Q: The target is the HicB-like antitoxin of toxin-antitoxin system domain-containing protein from Catenulispora, and the binder is a nanobody; each chain is numbered sequentially.
Target sequence: MTGPATPETYRAIAELDGEWWVVTVPDLRGVYTQGRTYEQARAMARDAIATMLDTAPDRVAVAMEVRLPGHAEDTISEVARARAARDEAAAAEQRKLRESARRLKAAGVKVVDAAVLLGVSKQRVYQLLTDH
Starting nanobody, the first reference: QVQLQESGGGLVQPGGSLRLSCAASGSISSLNRIGWYRQAPGKQREQVATILSGGPAYYADSVKGRFTISRDNAKNTVYLQMNSLKPEDTAVYYCNAAWPVGPTRGGASWGQGTQVTVSS

Structure prediction before any mutation:
């Protein structure tokens, strides 16, 4: 959902330098900041962008990109991909459960038996048959 | 809240030098960042030099090699040494410092500004 109240989003690069997350903003020259934690670095980046633009911080949103030695940030992407695959498989399972519940009902199978056959609660079978 | 006061501005001929000072009302060693910005009439504000408390300093391309930012933590003061000044360096120069406010917010203070004029 986008609208007039949506803050403008700036891409920011966060890199470790010793104990600090150092932040730069490729599309806005002159913005440099840091934080002791990733969250603090994001907060300070929002403030630094607002400072450069002479605007309120609530008019700025930050899309942080992490860069680490040896592309160690790739492991973050690997987790995100694994999570997306899990979510996709869960969605596929729900579709198959709904289809199966309807087929079992059409075959005359009682809800109590359909629940056992599908490995779900009776309550869940009722939900599947009502599209919820 | 940190208060900042700039000094050291003035009128100088092209090729001349000035040293700006930014005196802080509190410890600058605890600040997240501190730096210099400038604004000429009718133009947008631009970053000149920024120093992070972790040590790195960053300069605008237009001033690299001519300007040097430094700090004296004992005096709670940040300096901008400006050499080989050009007419396009004419502006009001502002000091800005920033610090975290809890884990999710930042605070910042501006000084009042000091005028630098580079003219024959």
């Amino acid at each position: 959902m986008t609208g007039p109240a949506t803050p403008e989003t700036y891409r920011a690069i966060a890199e470790l330098d010793g104990e600090w997350w150092v932040v730069t903003v490729p599309d806005l020259r002159g913005v440099y900041t840091q934080g002791r934690t990733y969250e603090q670095a994001r907060a300070m980046a929002r403030d630094a962008i607002a400072t450069m633009l002479d605007t309120a911080p609530d008019r700025v949103a930050v899309a942080m990109e992490v860069r680490l030695p040896g592309h160690a940030e790739d492991t973050i992407s690997e987790v995100a991909r694994a999570r997306a695959a899990r979510d996709e498989a869960a969605a596929a399972e729900q579709r198959k459960l709904r289809e199966s519940a309807r087929r079992l009902k059409a075959a005359g199978v009682k809800v109590v038996d359909a629940a056992v056959l599908l490995g779900v609660s009776k309550q869940r079978v009722y939900q599947l048959l009502t599209d919820h | 809240q940190v208060q900042l006061q700039e000094s050291g501005g003035g009128l100088v001929q092209p090729g001349g030098s000035l040293r700006l000072s930014c005196a802080a009302s509190g410890s600058i060693s605890s600040l997240n960042r501190i730096g210099w910005y400038r604004q000429a009439p009718g133009k947008q504000r631009e970053q000149v030099a920024t120093i992070l408390s972790g040590g790195p300093a960053y300069y605008a391309d237009s001033v690299k090699g001519r300007f040097t930012i430094s700090r004296d933590n004992a005096k709670n003061t940040v300096y901008l040494q400006m050499n080989s000044l050009k007419p396009e360096d004419t502006a009001v120069y502002y000091c800005n410092a920033a610090w975290p406010v809890g884990p999710t917010r930042g605070g910042a203070s501006w000084g009042q500004g000091t005028q630098v004029t580079v003219s024959s």
All structures and all changes in binding discussed here are computed predictions, not laboratory measurements. The first candidate carries S53N + G106Y, one substitution in CDR2 and one in CDR3. How does it compare with the reference?

A: Predicted binding is greatly reduced, so the reference stays as it is. In the reference, the binder's S53 hydrogen-bonds to the target's Q34, while G106 only grazes the target's M44 and D47. With both substitutions the model no longer settles on a placement, so no new contacts can be read. A likely reason is size: tyrosine puts a large ring where glycine had no side chain at all. The two changes were not separated, though, so S53N may share the blame.

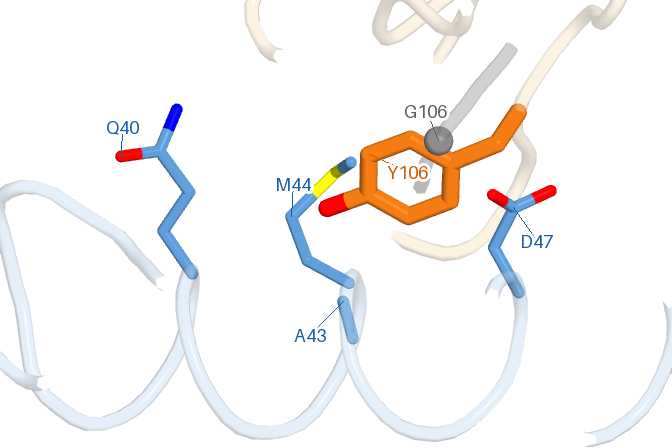
Close-up of G106Y near the target's Q40, A43, M44 and D47, with the old side chain gray, the new one orange and the target's residues blue. Throughout, dashed lines are the polar contacts of just the one model drawn; the text follows the consensus of the predictions, so the two can differ.

Q: Next is R33M + T104L. R33 is in CDR1 and T104 in CDR3. What do they do?

A: This candidate is predicted to bind much worse. The binder's R33 does several jobs in the reference: it forms a salt bridge with the target's D47, hydrogen-bonds to T33 and packs on T33 and A48. T104 makes only slight contact with the target's A43. The candidate has no reliable predicted placement. Methionine can still pack, but it has no charge to pair with D47, which probably matters here. T104L came along too, so its share is unknown.

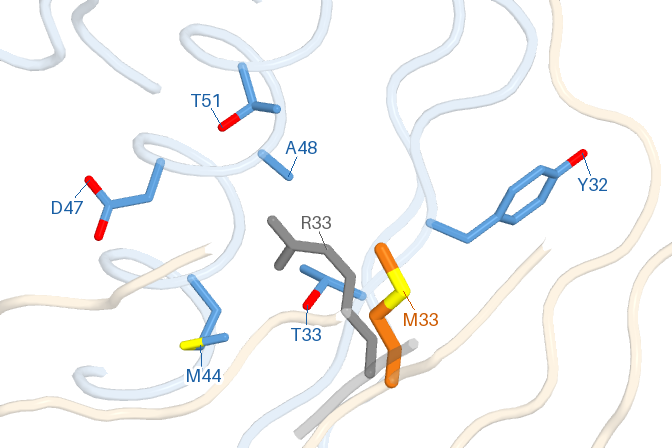
Close-up of R33M with the target's Y32, T33, M44, D47, A48 and T51.

Q: What about N32S + P56K, again on the starting design? That shortens a polar CDR1 side chain and puts a positive charge in CDR2.

A: Predicted binding is improved, and S32 and K56 both carry forward into the reference. The binder's N32 bonded to the target's T33 and, through both side chain and backbone, to Q34, and it packed on Q34 and M44. S32 keeps the side-chain bond to the backbone of Q34 and both packing contacts, but loses the other two bonds. Nearby, the backbone of L31 now bonds to Q34, and R33 adds a hydrogen bond to T51 and packing on D47. The smaller serine may let these neighbors sit closer. P56 had only brushed the target's D17, and K56 makes no steady contact, so the contacts give it no clear role; still, the pair was tested together.

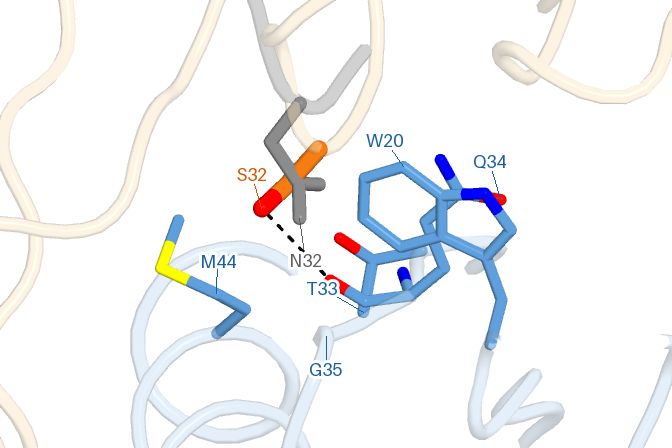
Close-up of N32S with the target's W20, T33, Q34, G35 and M44.

Q: With S32 and K56 in place, consider L31Q + P100H + P103Y: one substitution in CDR1, two in CDR3.

A: Predicted binding falls sharply, and the reference is kept. Yet the local contacts look healthy. The binder's Q31 keeps the backbone hydrogen bond to the target's Q34 that L31 made. H100 still packs on Q40 and M44, as P100 did, and adds a hydrogen bond to Q40. Y103 packs on Q40, where P103 had only touched E39 and Q40. The visible losses are small: R33 no longer packs on D47, nor T104 on E39. These contacts don't explain so large a drop, and the three substitutions can't be told apart.

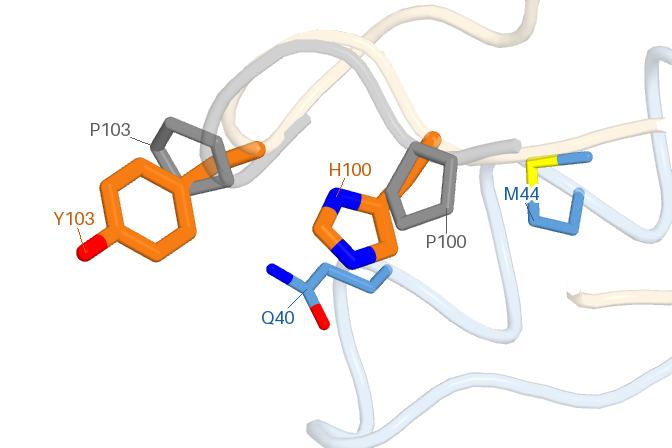
Close-up of P100H and P103Y with the target's Q40 and M44.

Q: Now a single substitution in CDR1, S32D. It is also polar, but negatively charged. Does it hold?

A: No, it is predicted to bind far worse, and S32 remains. The binder's D32 still packs on the target's M44, but the bond from side chain to the backbone of Q34 is gone, along with the packing on Q34. The neighbors suffer as well: L31 loses its backbone bond to Q34, and R33 loses its hydrogen bond to T51 and its packing on D47. Since aspartate is close in size to the asparagine first found here, its negative charge is the likelier problem.

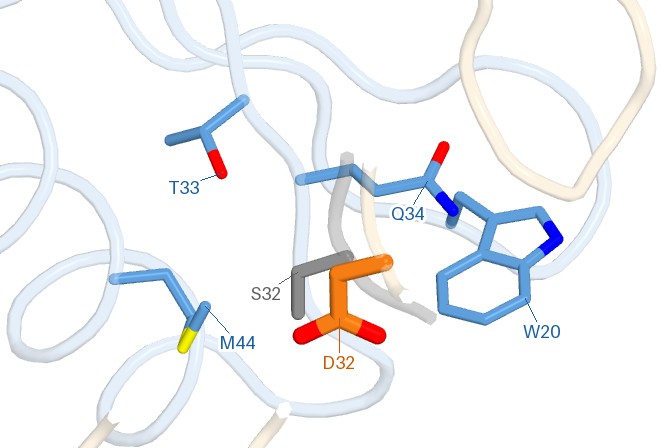
Close-up of S32D with the target's W20, T33, Q34 and M44.

Q: The next candidate changes three positions, L31H + R33N + L52N. The first two are in CDR1, the third in CDR2.

A: Predicted binding is greatly reduced, and none of the three is adopted. In the reference, the binder's L31 holds the target's Q34 through its backbone. R33 bonds to T33, T51 and the backbone of M44, packs on T33, D47 and A48, and pairs its charge with D47. L52 packs on V22, T33 and Q34. No dependable placement replaces all this. Asparagine offers neither arginine's charge at 33 nor leucine's greasy surface at 52, so either loss could hurt, but the candidate doesn't show which dominates.

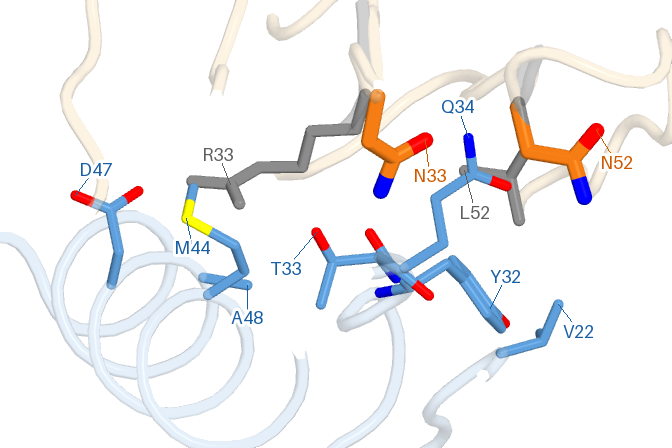
R33N and L52N laid onto the earlier design's pose, with the target's V22, Y32, T33, Q34, M44, D47 and A48.

Q: And two neighboring tyrosines in CDR1, S32Y + R33Y?

A: Another large predicted loss, with the reference unchanged. The contacts at stake are the binder's S32 with the target's Q34 and M44, and R33 with T33, M44, D47, A48 and T51. The model finds no convincing arrangement for the tyrosine pair. Tyrosine can pack and hydrogen-bond, but it can't supply arginine's positive charge to D47. That fits the other replacements tried at 33, although the bulky Y32 could be equally at fault.

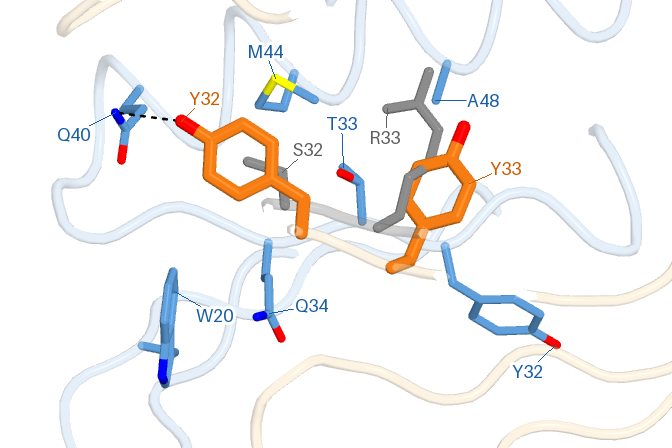
Close-up of S32Y and R33Y with the target's W20, Y32, T33, Q34, Q40, M44 and A48.

Q: How does S53P + A98W fare? S53 is in CDR2 and A98 in CDR3.

A: It is predicted to bind much worse, so both original residues stay. In the current reference, the binder's S53 packs on the target's W20 and hydrogen-bonds to Q34. A98 makes only light contact with M44 and D47. The predicted pose becomes unreliable once both are replaced. Tryptophan is far larger than alanine, and crowding beside M44 and D47 is a reasonable suspicion. Proline also removes serine's hydroxyl, so neither substitution can be cleared.

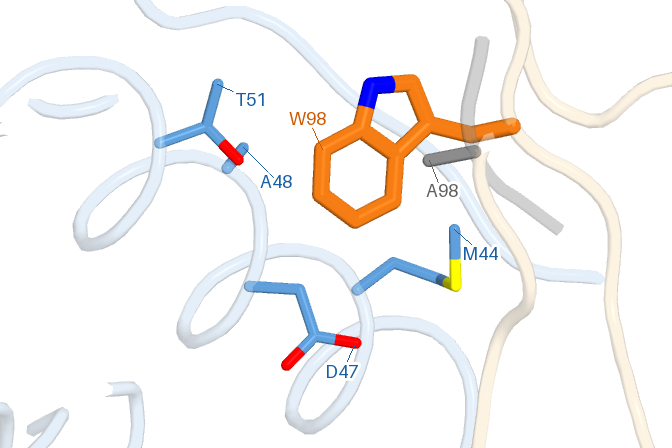
Close-up of A98W with the target's M44, D47, A48 and T51.

Q: Consider S29D + S53A + N96S, spread over CDR1, CDR2 and CDR3.

A: Predicted binding is essentially unchanged, and the reference is retained. The binder's D29 brushes the target's W20 just as S29 did. A53 keeps the packing on W20 and still bonds to Q34, now through its backbone. S96 loses the faint touch N96 had on T51. Elsewhere, the backbone of S32 gains a bond to T33, while S32 stops packing on Q34, R33 stops packing on D47, and R45 loses its salt bridge with D54. Gains and losses may roughly cancel. At least in this combination, the hydroxyl at 53 seems dispensable.

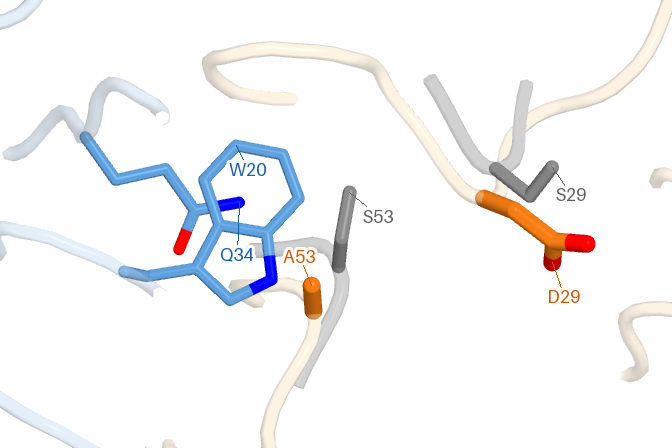
Close-up of S53A and S29D with the target's W20 and Q34.

Q: L52F swaps one greasy CDR2 side chain for a larger, aromatic one. What is the result?

A: Predicted binding is greatly reduced, and L52 stays. The surprise is that the binder's F52 keeps every packing contact of leucine, on the target's V22, T33 and Q34, and adds Y32. The cost appears next door. R33 loses its hydrogen bond to T33 and its packing on D47, and S32 no longer packs on Q34, though its backbone gains a bond to T33. The extra bulk of phenylalanine probably disturbs these neighbors.

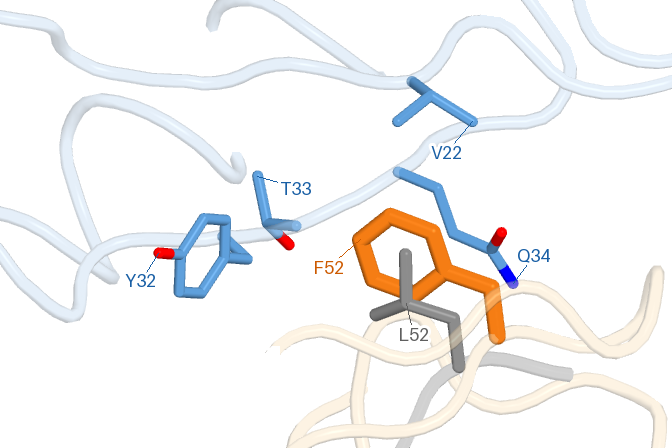
Close-up of L52F with the target's V22, Y32, T33 and Q34.

Q: T50S is a smaller step, removing one methyl group in CDR2. Does it matter?

A: Yes, it is predicted to bind worse, though the loss is not among the large ones. The binder's T50 packs on the target's Y32, and S50 has no steady contact, which fits the loss of that methyl. R33 also gives up its hydrogen bond to T33 and its packing there, and Q47 stops packing on Y32. There are compensations: Q47 bonds to the backbone of G30, L52 packs on Y32 and S53 bonds to W20. They don't appear to be enough, and T50 is kept.

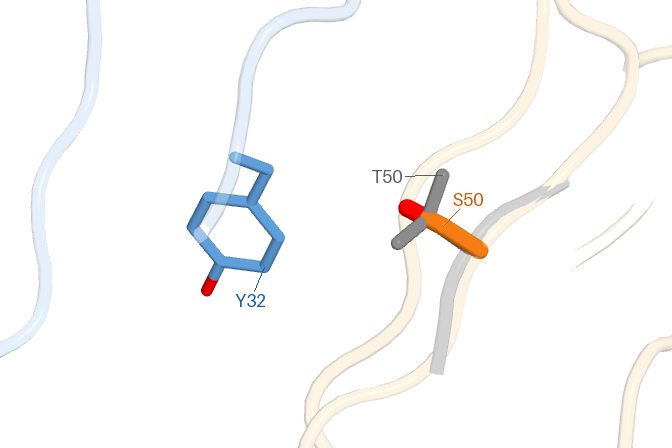
Close-up of T50S with the target's Y32.

Q: What if position 50 goes large instead, paired with a CDR3 change: T50W + P100S?

A: This candidate is predicted to bind much worse, and the reference stands. It puts two contacts at risk: the binder's T50 against the target's Y32, and P100 against Q40 and M44. No trustworthy placement emerges to show what replaces them. Tryptophan may be too big for a spot where threonine fits, while serine has less nonpolar surface than proline to set against M44. Either could be responsible.

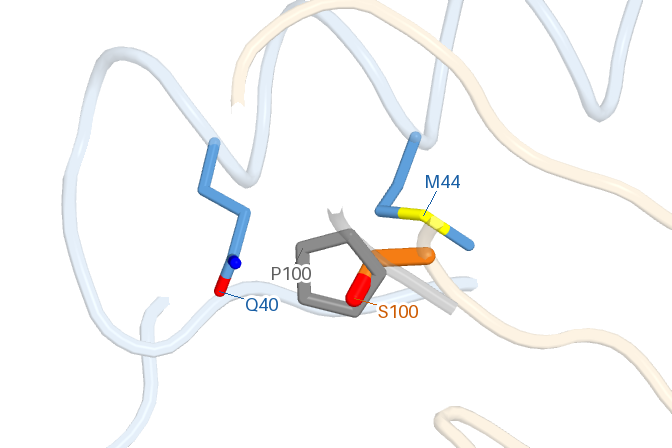
Close-up of P100S with the target's Q40 and M44.

Q: Back to CDR1 with S32W alone, a large aromatic in place of a small polar residue.

A: Predicted binding drops steeply, and S32 is retained. By contact count alone this looks attractive: the binder's W32 packs on the target's W20, Q34, G35, R36, Q40 and M44, and its backbone bonds to Q34. But serine's side-chain bond to the backbone of Q34 disappears, as do the L31 backbone bond to Q34, the R33 bond to T51 and the R33 packing on D47. The likely reason is bulk, which pushes aside an arrangement that a small residue permits.

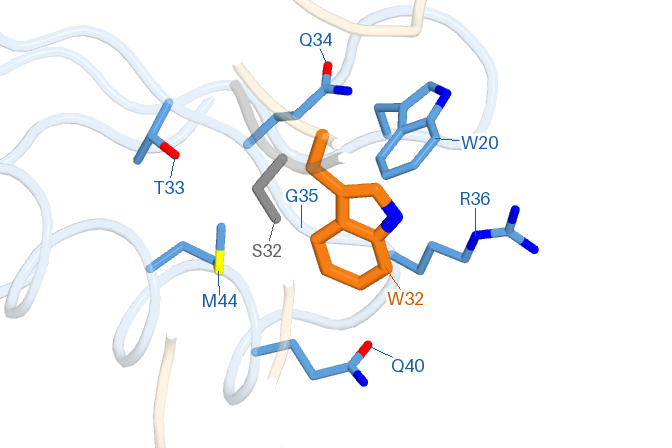
Close-up of S32W with the target's W20, T33, Q34, G35, R36, Q40 and M44.

Q: Next, S32D + S53D + P100I, with one substitution in each CDR.

A: It is predicted to bind far worse, and nothing is carried forward. The reference contacts involved are the binder's S32 with the target's Q34 and M44, S53 with W20 and Q34, and P100 with Q40 and M44. The candidate's own placement is too uncertain to interpret. S32D alone already brings a large predicted loss, probably through its charge, so this result says little about S53D or P100I.

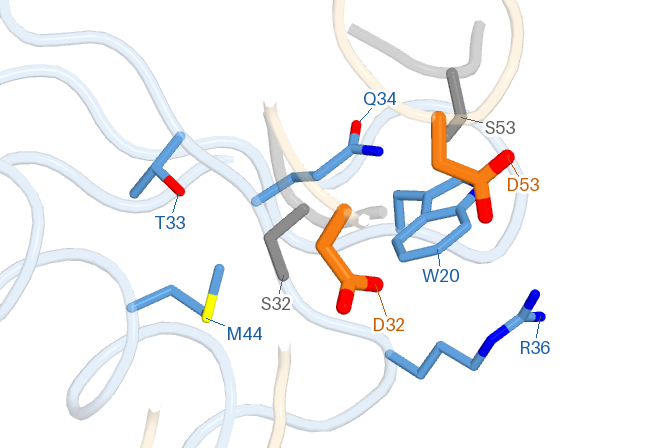
Close-up of S32D and S53D with the target's W20, T33, Q34, R36 and M44.

Q: And S32W + L52G + G107T, touching CDR1, CDR2 and CDR3?

A: Predicted binding is greatly reduced again, leaving the reference in place. S32W is known to be costly by itself. Here the binder's L52 also gives up its side chain, which packs on the target's V22, T33 and Q34, and G107, which only skims M44 and D47, gains one. No firm pose results. Glycine has nothing to offer that greasy patch, a plausible further cost, but the effects of L52G and G107T remain unseparated.

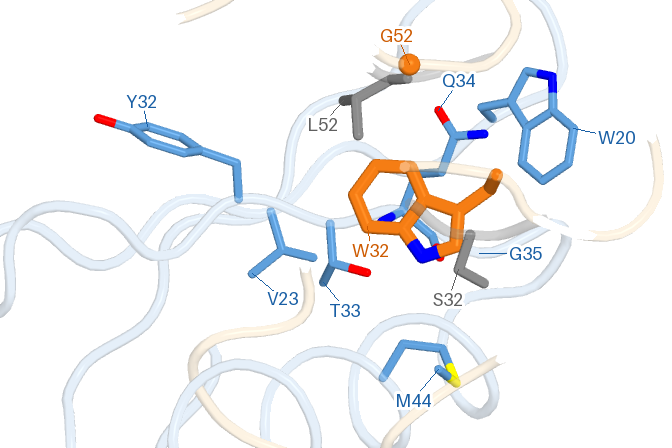
S32W and L52G laid onto the earlier design's pose, with the target's W20, V23, Y32, T33, Q34, G35 and M44.

Q: G54I gives a CDR2 glycine a branched, greasy side chain. How does it do?

A: Predicted binding is improved, and I54 joins the reference. The binder's G54 barely met the target's Q34. I54 packs on D17 and W20, and its backbone bonds to Q34. The hydrophobic surface it sets against W20 is the likely benefit. Around it, K56 now forms a salt bridge with D17, the backbone of S53 bonds to Q34, and Y37 packs on M52. Some contacts go: the L31 backbone bond to Q34, R33 packing on D47 and S53 packing on W20. As the only substitution, G54I accounts for the whole change.

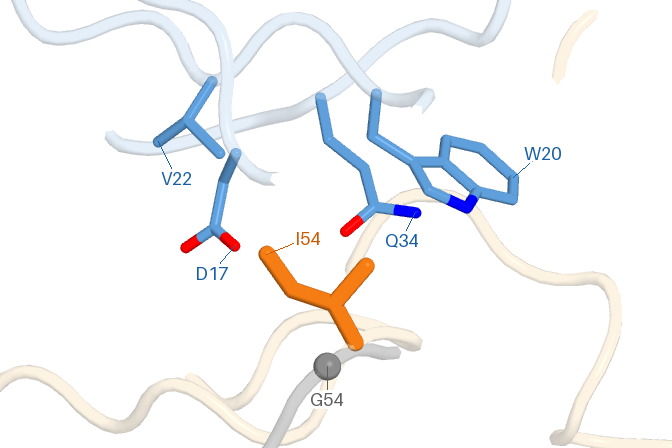
Close-up of G54I with the target's D17, W20, V22 and Q34.

Q: With I54 included, what does S53T + A98G + A108N do? The first is in CDR2, the others in CDR3.

A: This candidate is predicted to bind better, and all three substitutions enter the reference. The clearest new contact is the binder's N108, which hydrogen-bonds to the target's D47 and T51 and packs on D47, where A108 made only light contact. T53 keeps the backbone bond to Q34 but not the side-chain one. G98 touches M44 and D47 as lightly as A98 did. L52 gains packing on Y32, while R33 loses its bond to the backbone of M44. The polar side chain of N108 is a probable contributor, but the three were not tested apart.

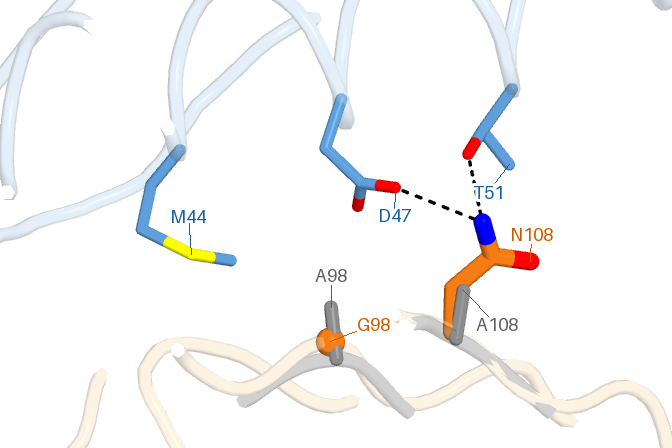
Close-up of A108N and A98G with the target's M44, D47 and T51.

Q: Which design is the overall best, then?

A: It is this last candidate, predicted to bind far better than the starting design. It carries N32S, S53T, G54I, P56K, A98G and A108N.
Final sequence: QVQLQESGGGLVQPGGSLRLSCAASGSISSLSRIGWYRQAPGKQREQVATILTIGKAYYADSVKGRFTISRDNAKNTVYLQMNSLKPEDTAVYYCNAGWPVGPTRGGNSWGQGTQVTVSS

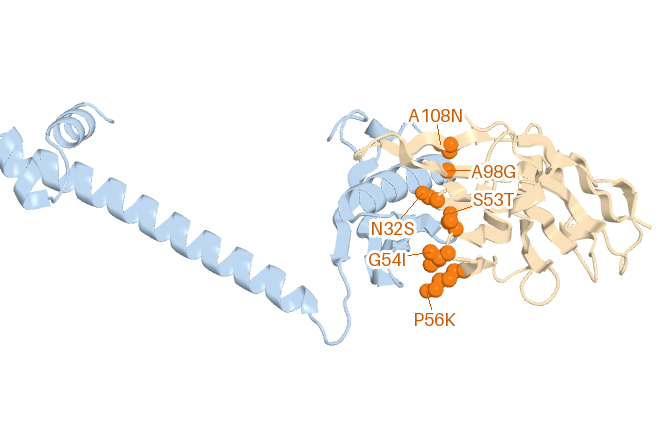
The whole final complex, target in pale blue and binder in pale orange, with the side chains that differ from the start as orange spheres.

Q: What does this target want from a binder?

A: The predictions favor a small, uncharged polar residue at 32, where serine reaches the backbone of the target's Q34; aspartate and tryptophan each fail there alone. They favor arginine at 33, facing D47. Methionine, asparagine and tyrosine all do badly there, though always alongside other changes.

In CDR2, leucine at 52 suits the patch of V22, Y32, T33 and Q34. Phenylalanine alone is much worse, so more contact is not automatically better. Threonine at 50 is favored over serine against Y32. Isoleucine at 54 gains from W20, and lysine at 56 can then pair with D17. Position 53 tolerates alanine or threonine in the combinations tried.

In CDR3, proline at 100 packs on Q40 and M44, and every candidate replacing it does worse, always with other changes present. Asparagine at 108 looks useful beside D47 and T51. Large side chains at 98 and 106 are best avoided, with the same caution about combinations. In the framework, which was never varied, R45 and D61 form salt bridges with the target's D54 and R29 and are sensible to keep.